Mutations in an antibody Fv modelled against a Paraburkholderia DUF2147 protein

The starting design was an antibody Fv that lay across several strands and adjoining loops of its target, a DUF2147 domain-containing protein from Paraburkholderia. All structures and binding effects were predicted by computation, and none was measured. Residues are numbered sequentially along each chain.

Target sequence: MRRFALPFIATLYCATFSISSFAATSPEAIAGVWSCSGVDEHAGKFTEREVIRLVPGYHDAHSASFNATGTIAGDATYSGEGMVTDGIVVANFISTSDQTDHGILMGKIDPGTPIKMKGRYFETQQSKPNRGTETCTRTGD

Starting design: VH: EVKLEESGGGLVQPGGSMKLSCAASGFGVEYVQFDWVRQSPEKGLEWVAEIEKKSKGSATNYAESVKGRFTISRDDSRSVVYLQMNNLKPEDTGIYYCTGMGFVYWGQGTTLTVSS VL: DIVLTQSPASLAVSLGQRATISCRASESLLKNGVNELNWFQQKAGQPPKFLIYAGSALHSGVPARFSGSGSGTDFSLIIHPVEEDDTAVYFCQQKLRRPYTFGGGTKLEIK

Modelled complex:
Amino acid sequence: MRRFALPFIATLYCATFSISSFAATSPEAIAGVWSCSGVDEHAGKFTEREVIRLVPGYHDAHSASFNATGTIAGDATYSGEGMVTDGIVVANFISTSDQTDHGILMGKIDPGTPIKMKGRYFETQQSKPNRGTETCTRTGD
Amino acid sequence: EVKLEESGGGLVQPGGSMKLSCAASGFGVEYVQFDWVRQSPEKGLEWVAEIEKKSKGSATNYAESVKGRFTISRDDSRSVVYLQMNNLKPEDTGIYYCTGMGFVYWGQGTTLTVSS
Amino acid sequence: DIVLTQSPASLAVSLGQRATISCRASESLLKNGVNELNWFQQKAGQPPKFLIYAGSALHSGVPARFSGSGSGTDFSLIIHPVEEDDTAVYFCQQKLRRPYTFGGGTKLEIK
């Protein structure tokens, strides 16, 4: 009954060091400016800039709700709303100039520095189905 | 790989006609907007005409200086965009560029000279 | 028609320094939170090359030393650090409404 005096202090110090790393995975980190590139089944390769804004007060430890605006180089501007839950992004989107151009996106956050997202989308353009992929990197706040 | 290649330029007398072609590859031409832009020393870069993607009805629009004389068109099956130019004037002289996806992609240009 | 005025008409910048090119529009280019302004690079004997859209968004494959800033009527293209390969004429273009118009160009030289 004499083994517990010295090892405990060193162990406790190491545990506090690990806590600070955990805070880097907040779902609120989806907010900001994103640089995206992708491949559209019909139009081919594209570049997009997205701005994601949090819905105030609609978040917790696992999820955040957001609104987004995306501008595809040389093409339409899209607005959307969505959420991220445990690193999974789901969103709708609609062209601001053509209500028949709308769809859904599902993606996965890669929690690095910089934060990245890889997603897939499905959309309808005048009764024609279309799909694509995009890869995004957060480039600013 | 996206590629645009213009052809059909050359020397033509005032009042004549010319048809430019733009061969496109790397995407379905009906799914993107195409524009013609010309360049001259006097006027710099000047937008000429557009044809919208098919989902927007392939609507066409023209600069005022060419309206009624120029016609933009698209043949989706051949992946070619055309510019038919009638009643040509010396001020139409320049390098004509085909552009795709709302000015993102550009061809090498073809030169039109309207001179007697 | 929307008039775009570029300044200066030409500039010479030392290697590694900052080049700033201005474009002023005769009316606001902001529509639904997006500035409808593009920037292009044209090297001698080549077509224009797409650089920047929406005033500040960098096209894929364009080096990070290029950036765009501004909103509404006043826009800037910034190249920092300037490299030898940047010798070209730079154009702004508005895509807010037809007829789409271009600035007169700015010639950048490396001294």

Heavy Phe27, Tyr31, Val32 and Met101 gathered around target Ala43, in a loop, with Tyr31 also touching target His42. Heavy Lys53 formed a salt bridge with target Asp75, and heavy Ser55 used its backbone to hydrogen-bond to target Gln126. On the strands, heavy Val104 and light Phe50 and Tyr53 covered target Ala73, and Tyr53 also bonded to the backbone of target Glu48 and Arg49. Light Ala57 rested against target Arg49, light His59 and Ser60 met target Thr47, and light Lys95 bonded to the backbone of target Gly74.

Round 1 changed heavy methionine 101 to histidine, in CDR-H3, and predicted affinity increased. Methionine had only leaned on target Ala43, whereas histidine formed a hydrogen bond to its backbone. Light Ser56 also gained a hydrogen bond to target Arg49. A polar ring probably suited the accessible backbone here better than a nonpolar chain. This variant became the working design.

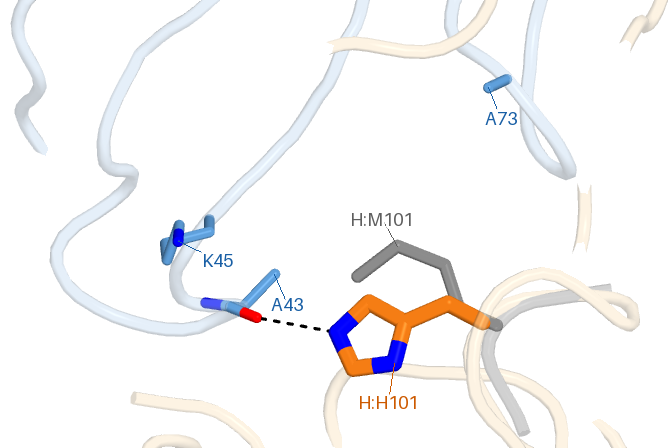
Heavy methionine 101 to histidine near target Ala43, Lys45 and Ala73, with the old side chain in gray, the new one in orange and target residues in blue. Each close-up shows one of several predicted models, with close polar atoms joined by dashes; the text counts only contacts that most of the models share.

Round 2 combined heavy lysine 54 to isoleucine, in CDR-H2, with light lysine 95 to arginine, in CDR-L3. Computed binding went up, and both mutations were kept. Arginine preserved the hydrogen bond to the backbone of target Gly74 and also lay against that residue, as its broad guanidinium group can where no side chain intervenes. Heavy Lys54 had only grazed target Gln126, and isoleucine made no lasting contact. Arginine seemed the likelier contributor, but neither mutation was tested alone.

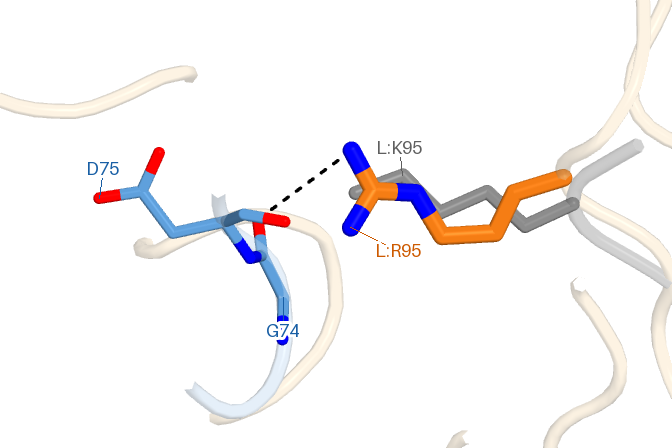
Light lysine 95 to arginine beside target Gly74 and Asp75.

In round 3, heavy phenylalanine 27 to alanine (CDR-H1), light tyrosine 53 to histidine (framework) and light leucine 58 to proline (CDR-L2) together made predicted affinity far lower. The complex could not be modelled reliably, so the new contacts were unknown. In the working design, heavy Phe27 touched target Ala43, and light Tyr53 spanned target Thr47, Thr71 and Ala73 while bonding to the Arg49 backbone. Smaller side chains may have uncovered both patches. Light Leu58 scarcely reached target Thr47, but proline could have distorted its loop. All three mutations were discarded.

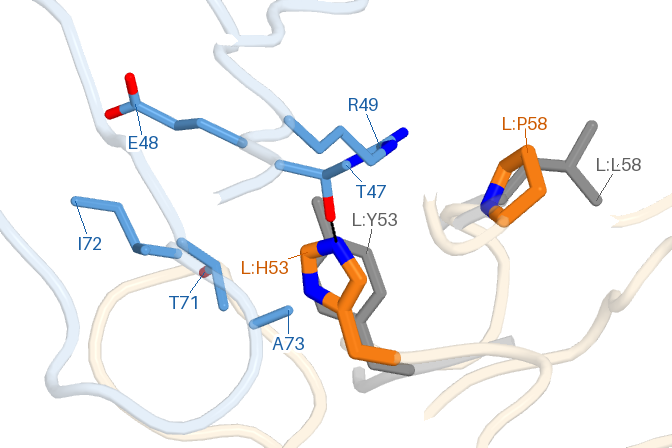
Light tyrosine 53 to histidine and leucine 58 to proline, with target Thr47, Arg49, Thr71 and Ala73.

Round 4, light histidine 59 to aspartate in CDR-L2, left predicted affinity about the same. Either side chain hydrogen-bonded to target Thr47, suggesting that the threonine accepted both partners. A new bond from heavy Tyr105 to the backbone of target Lys45 brought no evident benefit, and the mutation was not adopted in this round.

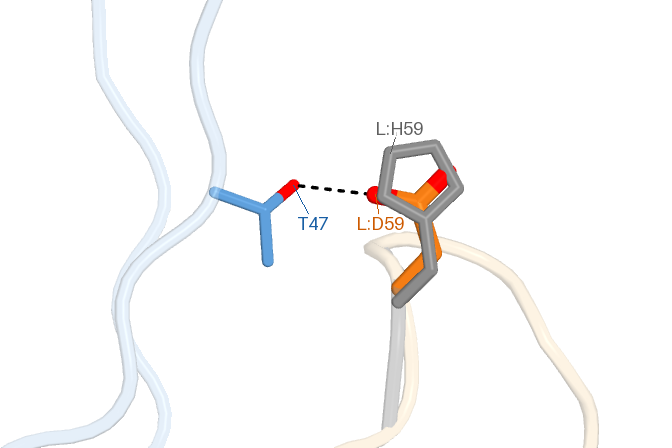
Light histidine 59 to aspartate next to target Thr47.

Round 5 paired heavy phenylalanine 27 to tyrosine with light valine 34 to asparagine, in CDR-L1. Computed binding went down sharply. Asparagine touched and hydrogen-bonded to target Thr71, which valine had hardly reached. However, heavy Tyr27 only skimmed target His42 and Ala43, a backbone-to-backbone hydrogen bond between heavy Gly28 and target His42 disappeared, and light Ser60 lost contact with target Thr47. The added hydroxyl may have unseated CDR-H1, although the two effects were not separated. The working design was unchanged.

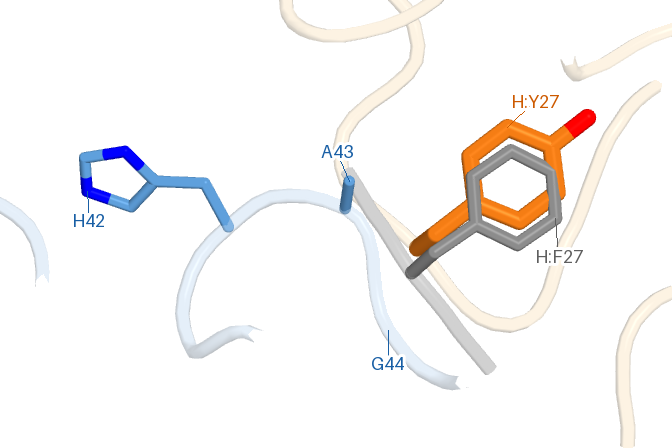
Heavy phenylalanine 27 to tyrosine, with target His42, Ala43 and Gly44.

Round 6 changed heavy glycine 57 to asparagine, in CDR-H2, and computed binding held roughly level. Neither residue made a persistent contact with the target, which probably explained the indifference. Glycine was retained.

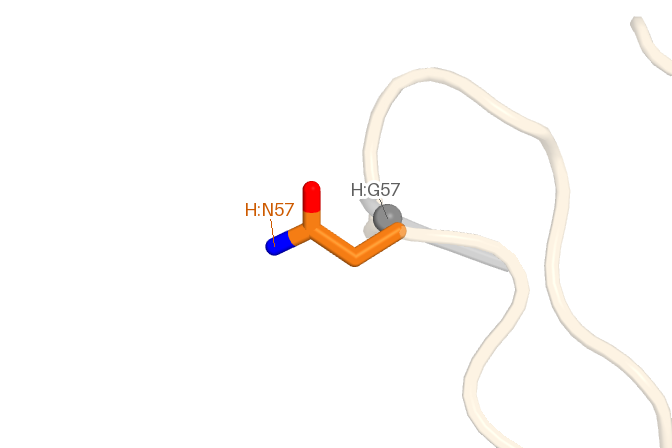
Heavy glycine 57 to asparagine, with no target residue near enough to be drawn.

Round 7 introduced heavy glycine 28 to alanine, serine 55 to arginine and glycine 102 to tyrosine, one in each heavy CDR. The set was predicted to destabilize the complex greatly and was dropped. No dependable binding arrangement emerged. Previously, heavy Gly28 had bonded to the target His42 backbone, heavy Ser55 had sat against and bonded to target Gln126, and heavy Gly102 had brushed target Gly74. Every replacement added bulk, and glycine permits backbone angles that other residues disfavor, so crowding or altered loop shapes were plausible causes.

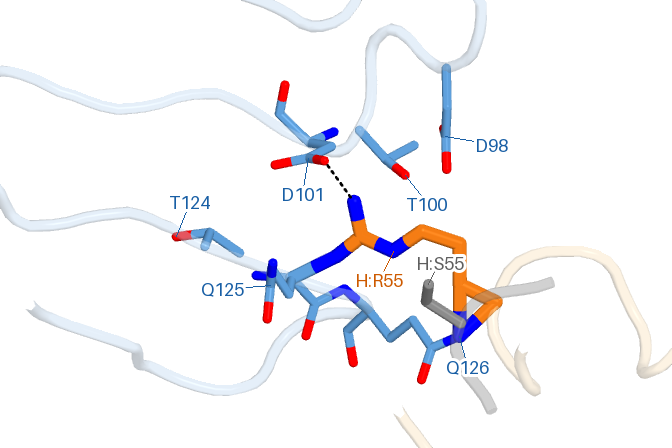
Heavy serine 55 to arginine near target Asp98, Asp101, Gln125 and Gln126.

Round 8 brought together heavy valine 32 to proline (CDR-H1), light tyrosine 53 to phenylalanine and light alanine 57 to aspartate (CDR-L2). The variant was far inferior by the score and was set aside. Its placement on the target was too uncertain to interpret. Heavy Val32 had touched target Ala43, and proline might have bent that part of the binder. Light Ala57 had rested on target Arg49, where aspartate might have fitted poorly despite its complementary charge. Phenylalanine lacked the hydroxyl available to light Tyr53 for bonding to the target backbone.

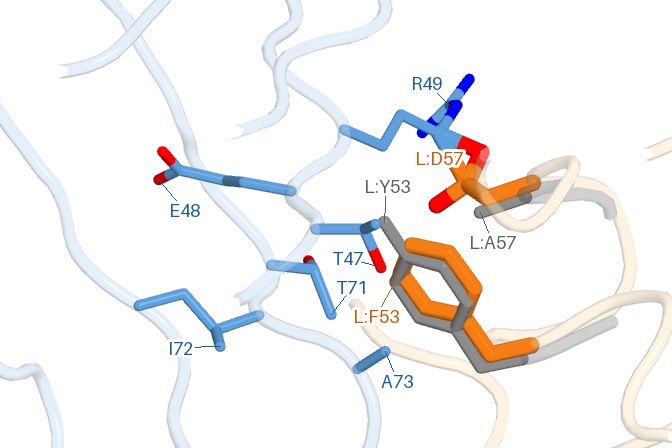
Light tyrosine 53 to phenylalanine and alanine 57 to aspartate, with target Thr47, Glu48, Arg49 and Ala73.

In round 9, with heavy tyrosine 31 to tryptophan in CDR-H1 and light leucine 58 to phenylalanine, predicted affinity decreased. Tryptophan kept the contact with target His42 and extended to target Gln125 and Lys128. Light Phe58, like leucine, hardly met target Thr47, and light Ser60 no longer rested on that residue. The contacts did not clearly explain the decline, since the larger ring reached more of the target. Neither mutation was kept.

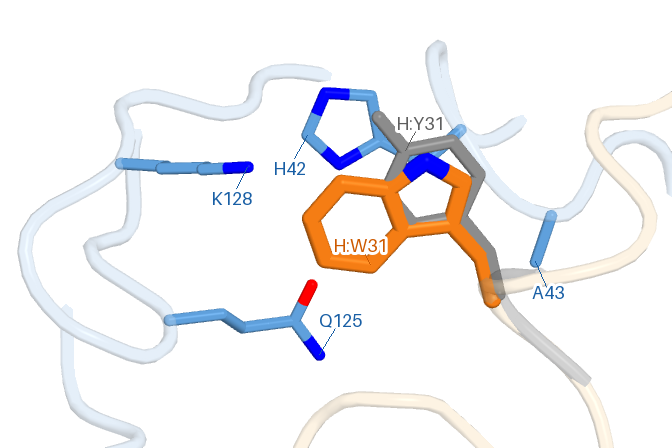
Heavy tyrosine 31 to tryptophan among target His42, Ala43, Gln125 and Lys128.

Round 10 tested heavy histidine 101 to phenylalanine with light arginine 95 to tyrosine, and predicted affinity was much lower. Phenylalanine touched target Ala43, Phe46, Ile72, Gly74 and Asp75, but could not supply histidine's hydrogen bond. Light Tyr95 lost arginine's hold on target Gly74. Elsewhere, heavy Tyr31 and light Tyr53 gained contacts, while light Ser60 lost its own. Broader aromatic contact apparently did not repay the loss of bonds to the target backbone, and the working design stood.

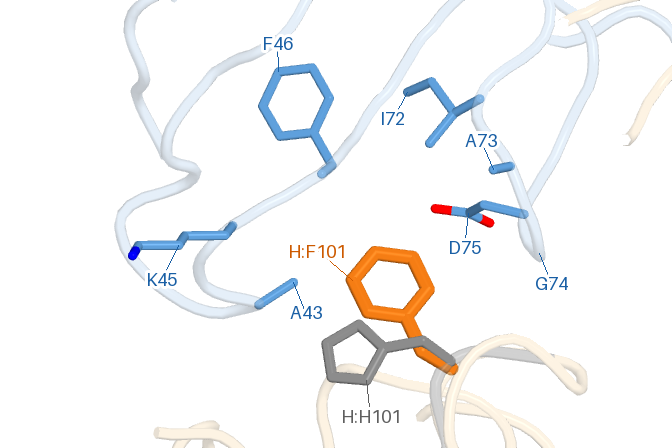
Heavy histidine 101 to phenylalanine, with target Ala43, Phe46, Ile72, Gly74 and Asp75.

Round 11 examined light tyrosine 53 to phenylalanine alone. Predicted affinity was essentially unchanged. The hydrogen bond to the target Arg49 backbone vanished, as did the light Ser60 contact, but the ring still covered target Thr47, Thr71 and Ala73 and also met Glu48 and Arg49. The ring thus appeared to matter more than its hydroxyl, and the loss in round 8 probably involved one or both of the other mutations. Tyrosine stayed in the working design.

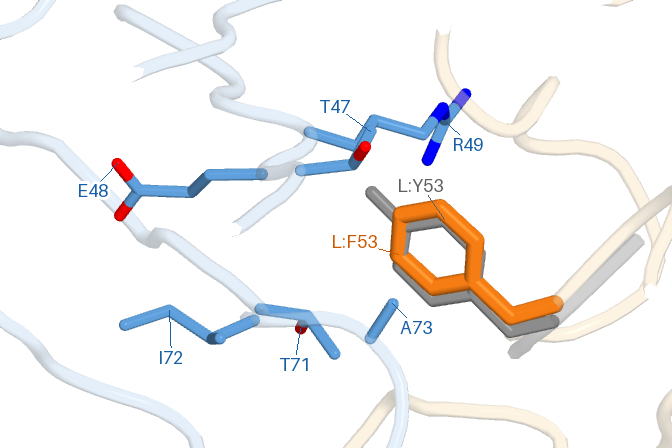
Light tyrosine 53 to phenylalanine beside target Thr47, Glu48, Arg49, Thr71 and Ala73.

Round 12 combined heavy phenylalanine 34 to asparagine (CDR-H1), heavy tyrosine 105 to phenylalanine (CDR-H3) and light histidine 59 to aspartate. They were predicted to stabilize the complex, and all entered the working design. Heavy Phe105 settled against target Lys45, which tyrosine had only grazed, and heavy Val2 joined it, possibly using the lysine's hydrocarbon stem as a nonpolar surface. Heavy His101 moved its hydrogen bond from the backbone of target Ala43 to that of Ala73, and heavy Tyr31 gained contact with target Ala43.

Light Asp59 maintained the bond to target Thr47. Because it had been neutral alone, the gain probably depended on one or both heavy mutations. Heavy residue 34 made no stable target contact in either form, so any effect there was presumably indirect.

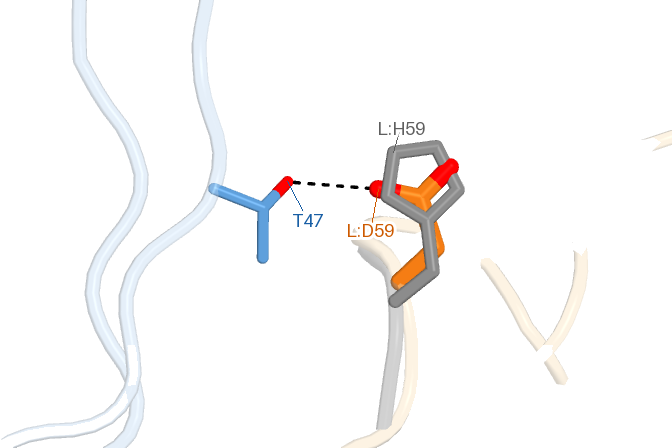
Light histidine 59 to aspartate, shown with target Thr47.

Round 13 changed heavy histidine 101 to asparagine and light arginine 95 to phenylalanine, and computed binding went down. Histidine had bonded to the target Ala73 backbone and touched target Asp75, whereas the shorter asparagine made only glancing contacts. Phenylalanine still lay against target Gly74 but offered no hydrogen bond. Together with round 10, this suggested that these sites favored polar groups with enough reach, although both positions changed each time. The pair was rejected.

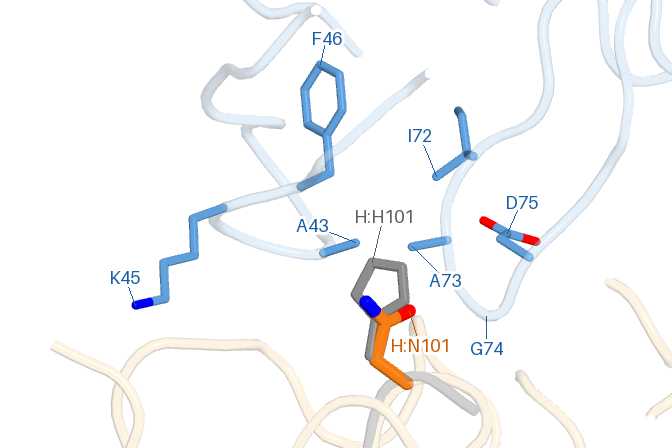
Heavy histidine 101 to asparagine near target Lys45, Ala73, Gly74 and Asp75.

Round 14 placed heavy glycine 26 to leucine and valine 32 to tyrosine in CDR-H1, giving a variant that was inferior by the score. Leucine lost glycine's faint contact with target Gly44, and tyrosine only brushed target Ala43, where valine had fitted closely. Heavy Phe27 gained contact with target Gly44, and heavy His101 switched from target Ala73 back to Ala43. Heavy Gly28 lost its bond to target His42, and heavy Val2 left target Lys45. The added bulk seemed to have shifted the loop, and neither mutation was retained.

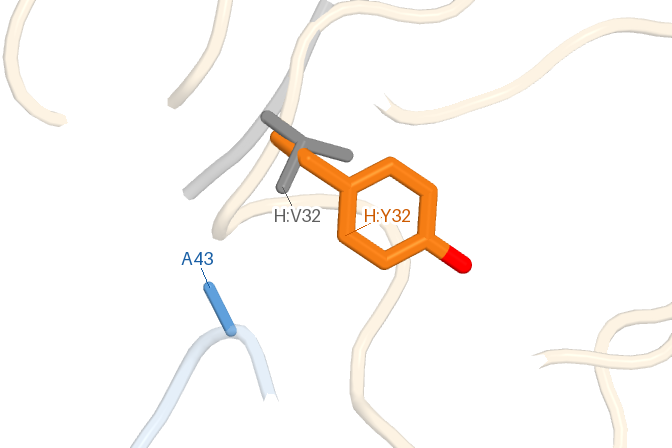
Heavy valine 32 to tyrosine next to target Ala43.

The best design overall came from round 12. It carried heavy Asn34, Ile54, His101 and Phe105 with light Asp59 and Arg95. Its predicted affinity was far higher than that of the starting design, and its interface was modelled with confidence.

Final design: VH: EVKLEESGGGLVQPGGSMKLSCAASGFGVEYVQNDWVRQSPEKGLEWVAEIEKISKGSATNYAESVKGRFTISRDDSRSVVYLQMNNLKPEDTGIYYCTGHGFVFWGQGTTLTVSS VL: DIVLTQSPASLAVSLGQRATISCRASESLLKNGVNELNWFQQKAGQPPKFLIYAGSALDSGVPARFSGSGSGTDFSLIIHPVEEDDTAVYFCQQRLRRPYTFGGGTKLEIK

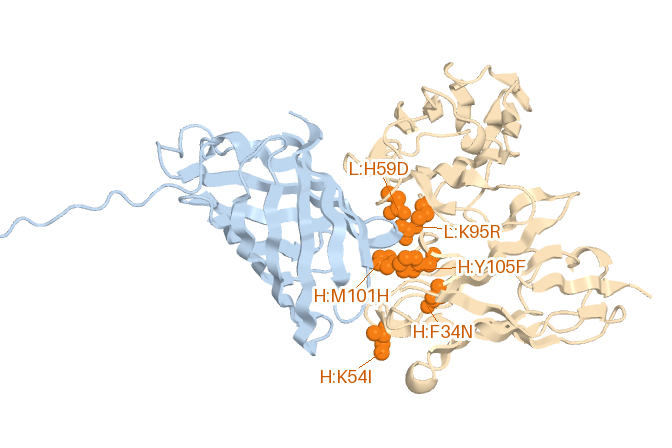
The whole final complex, with the target in pale blue, the binder in pale orange and side chains that differ from the start as orange spheres.

The predictions favored a binder that hydrogen-bonded to this target's backbone, with histidine at heavy 101 reaching target Ala73, arginine at light 95 reaching target Gly74, and glycine at heavy 28 lying against target His42. Around these bonds they favored close nonpolar contact: heavy Phe27, Tyr31 and Val32 on target Ala43, heavy Phe105 on target Lys45, and tyrosine or phenylalanine at light 53 across the strands. Light 59 accepted histidine or aspartate as a partner for target Thr47. The heavy Lys53 salt bridge and the contacts of heavy Val104 and light Phe50 persisted, but those residues were never varied.

The changes to avoid, all inferred from combined mutations, were replacing heavy His101 and light Arg95 with residues that lose their hydrogen bonds, enlarging or shrinking CDR-H1 side chains at the target loop, crowding small interface residues, and putting proline into contacting loops.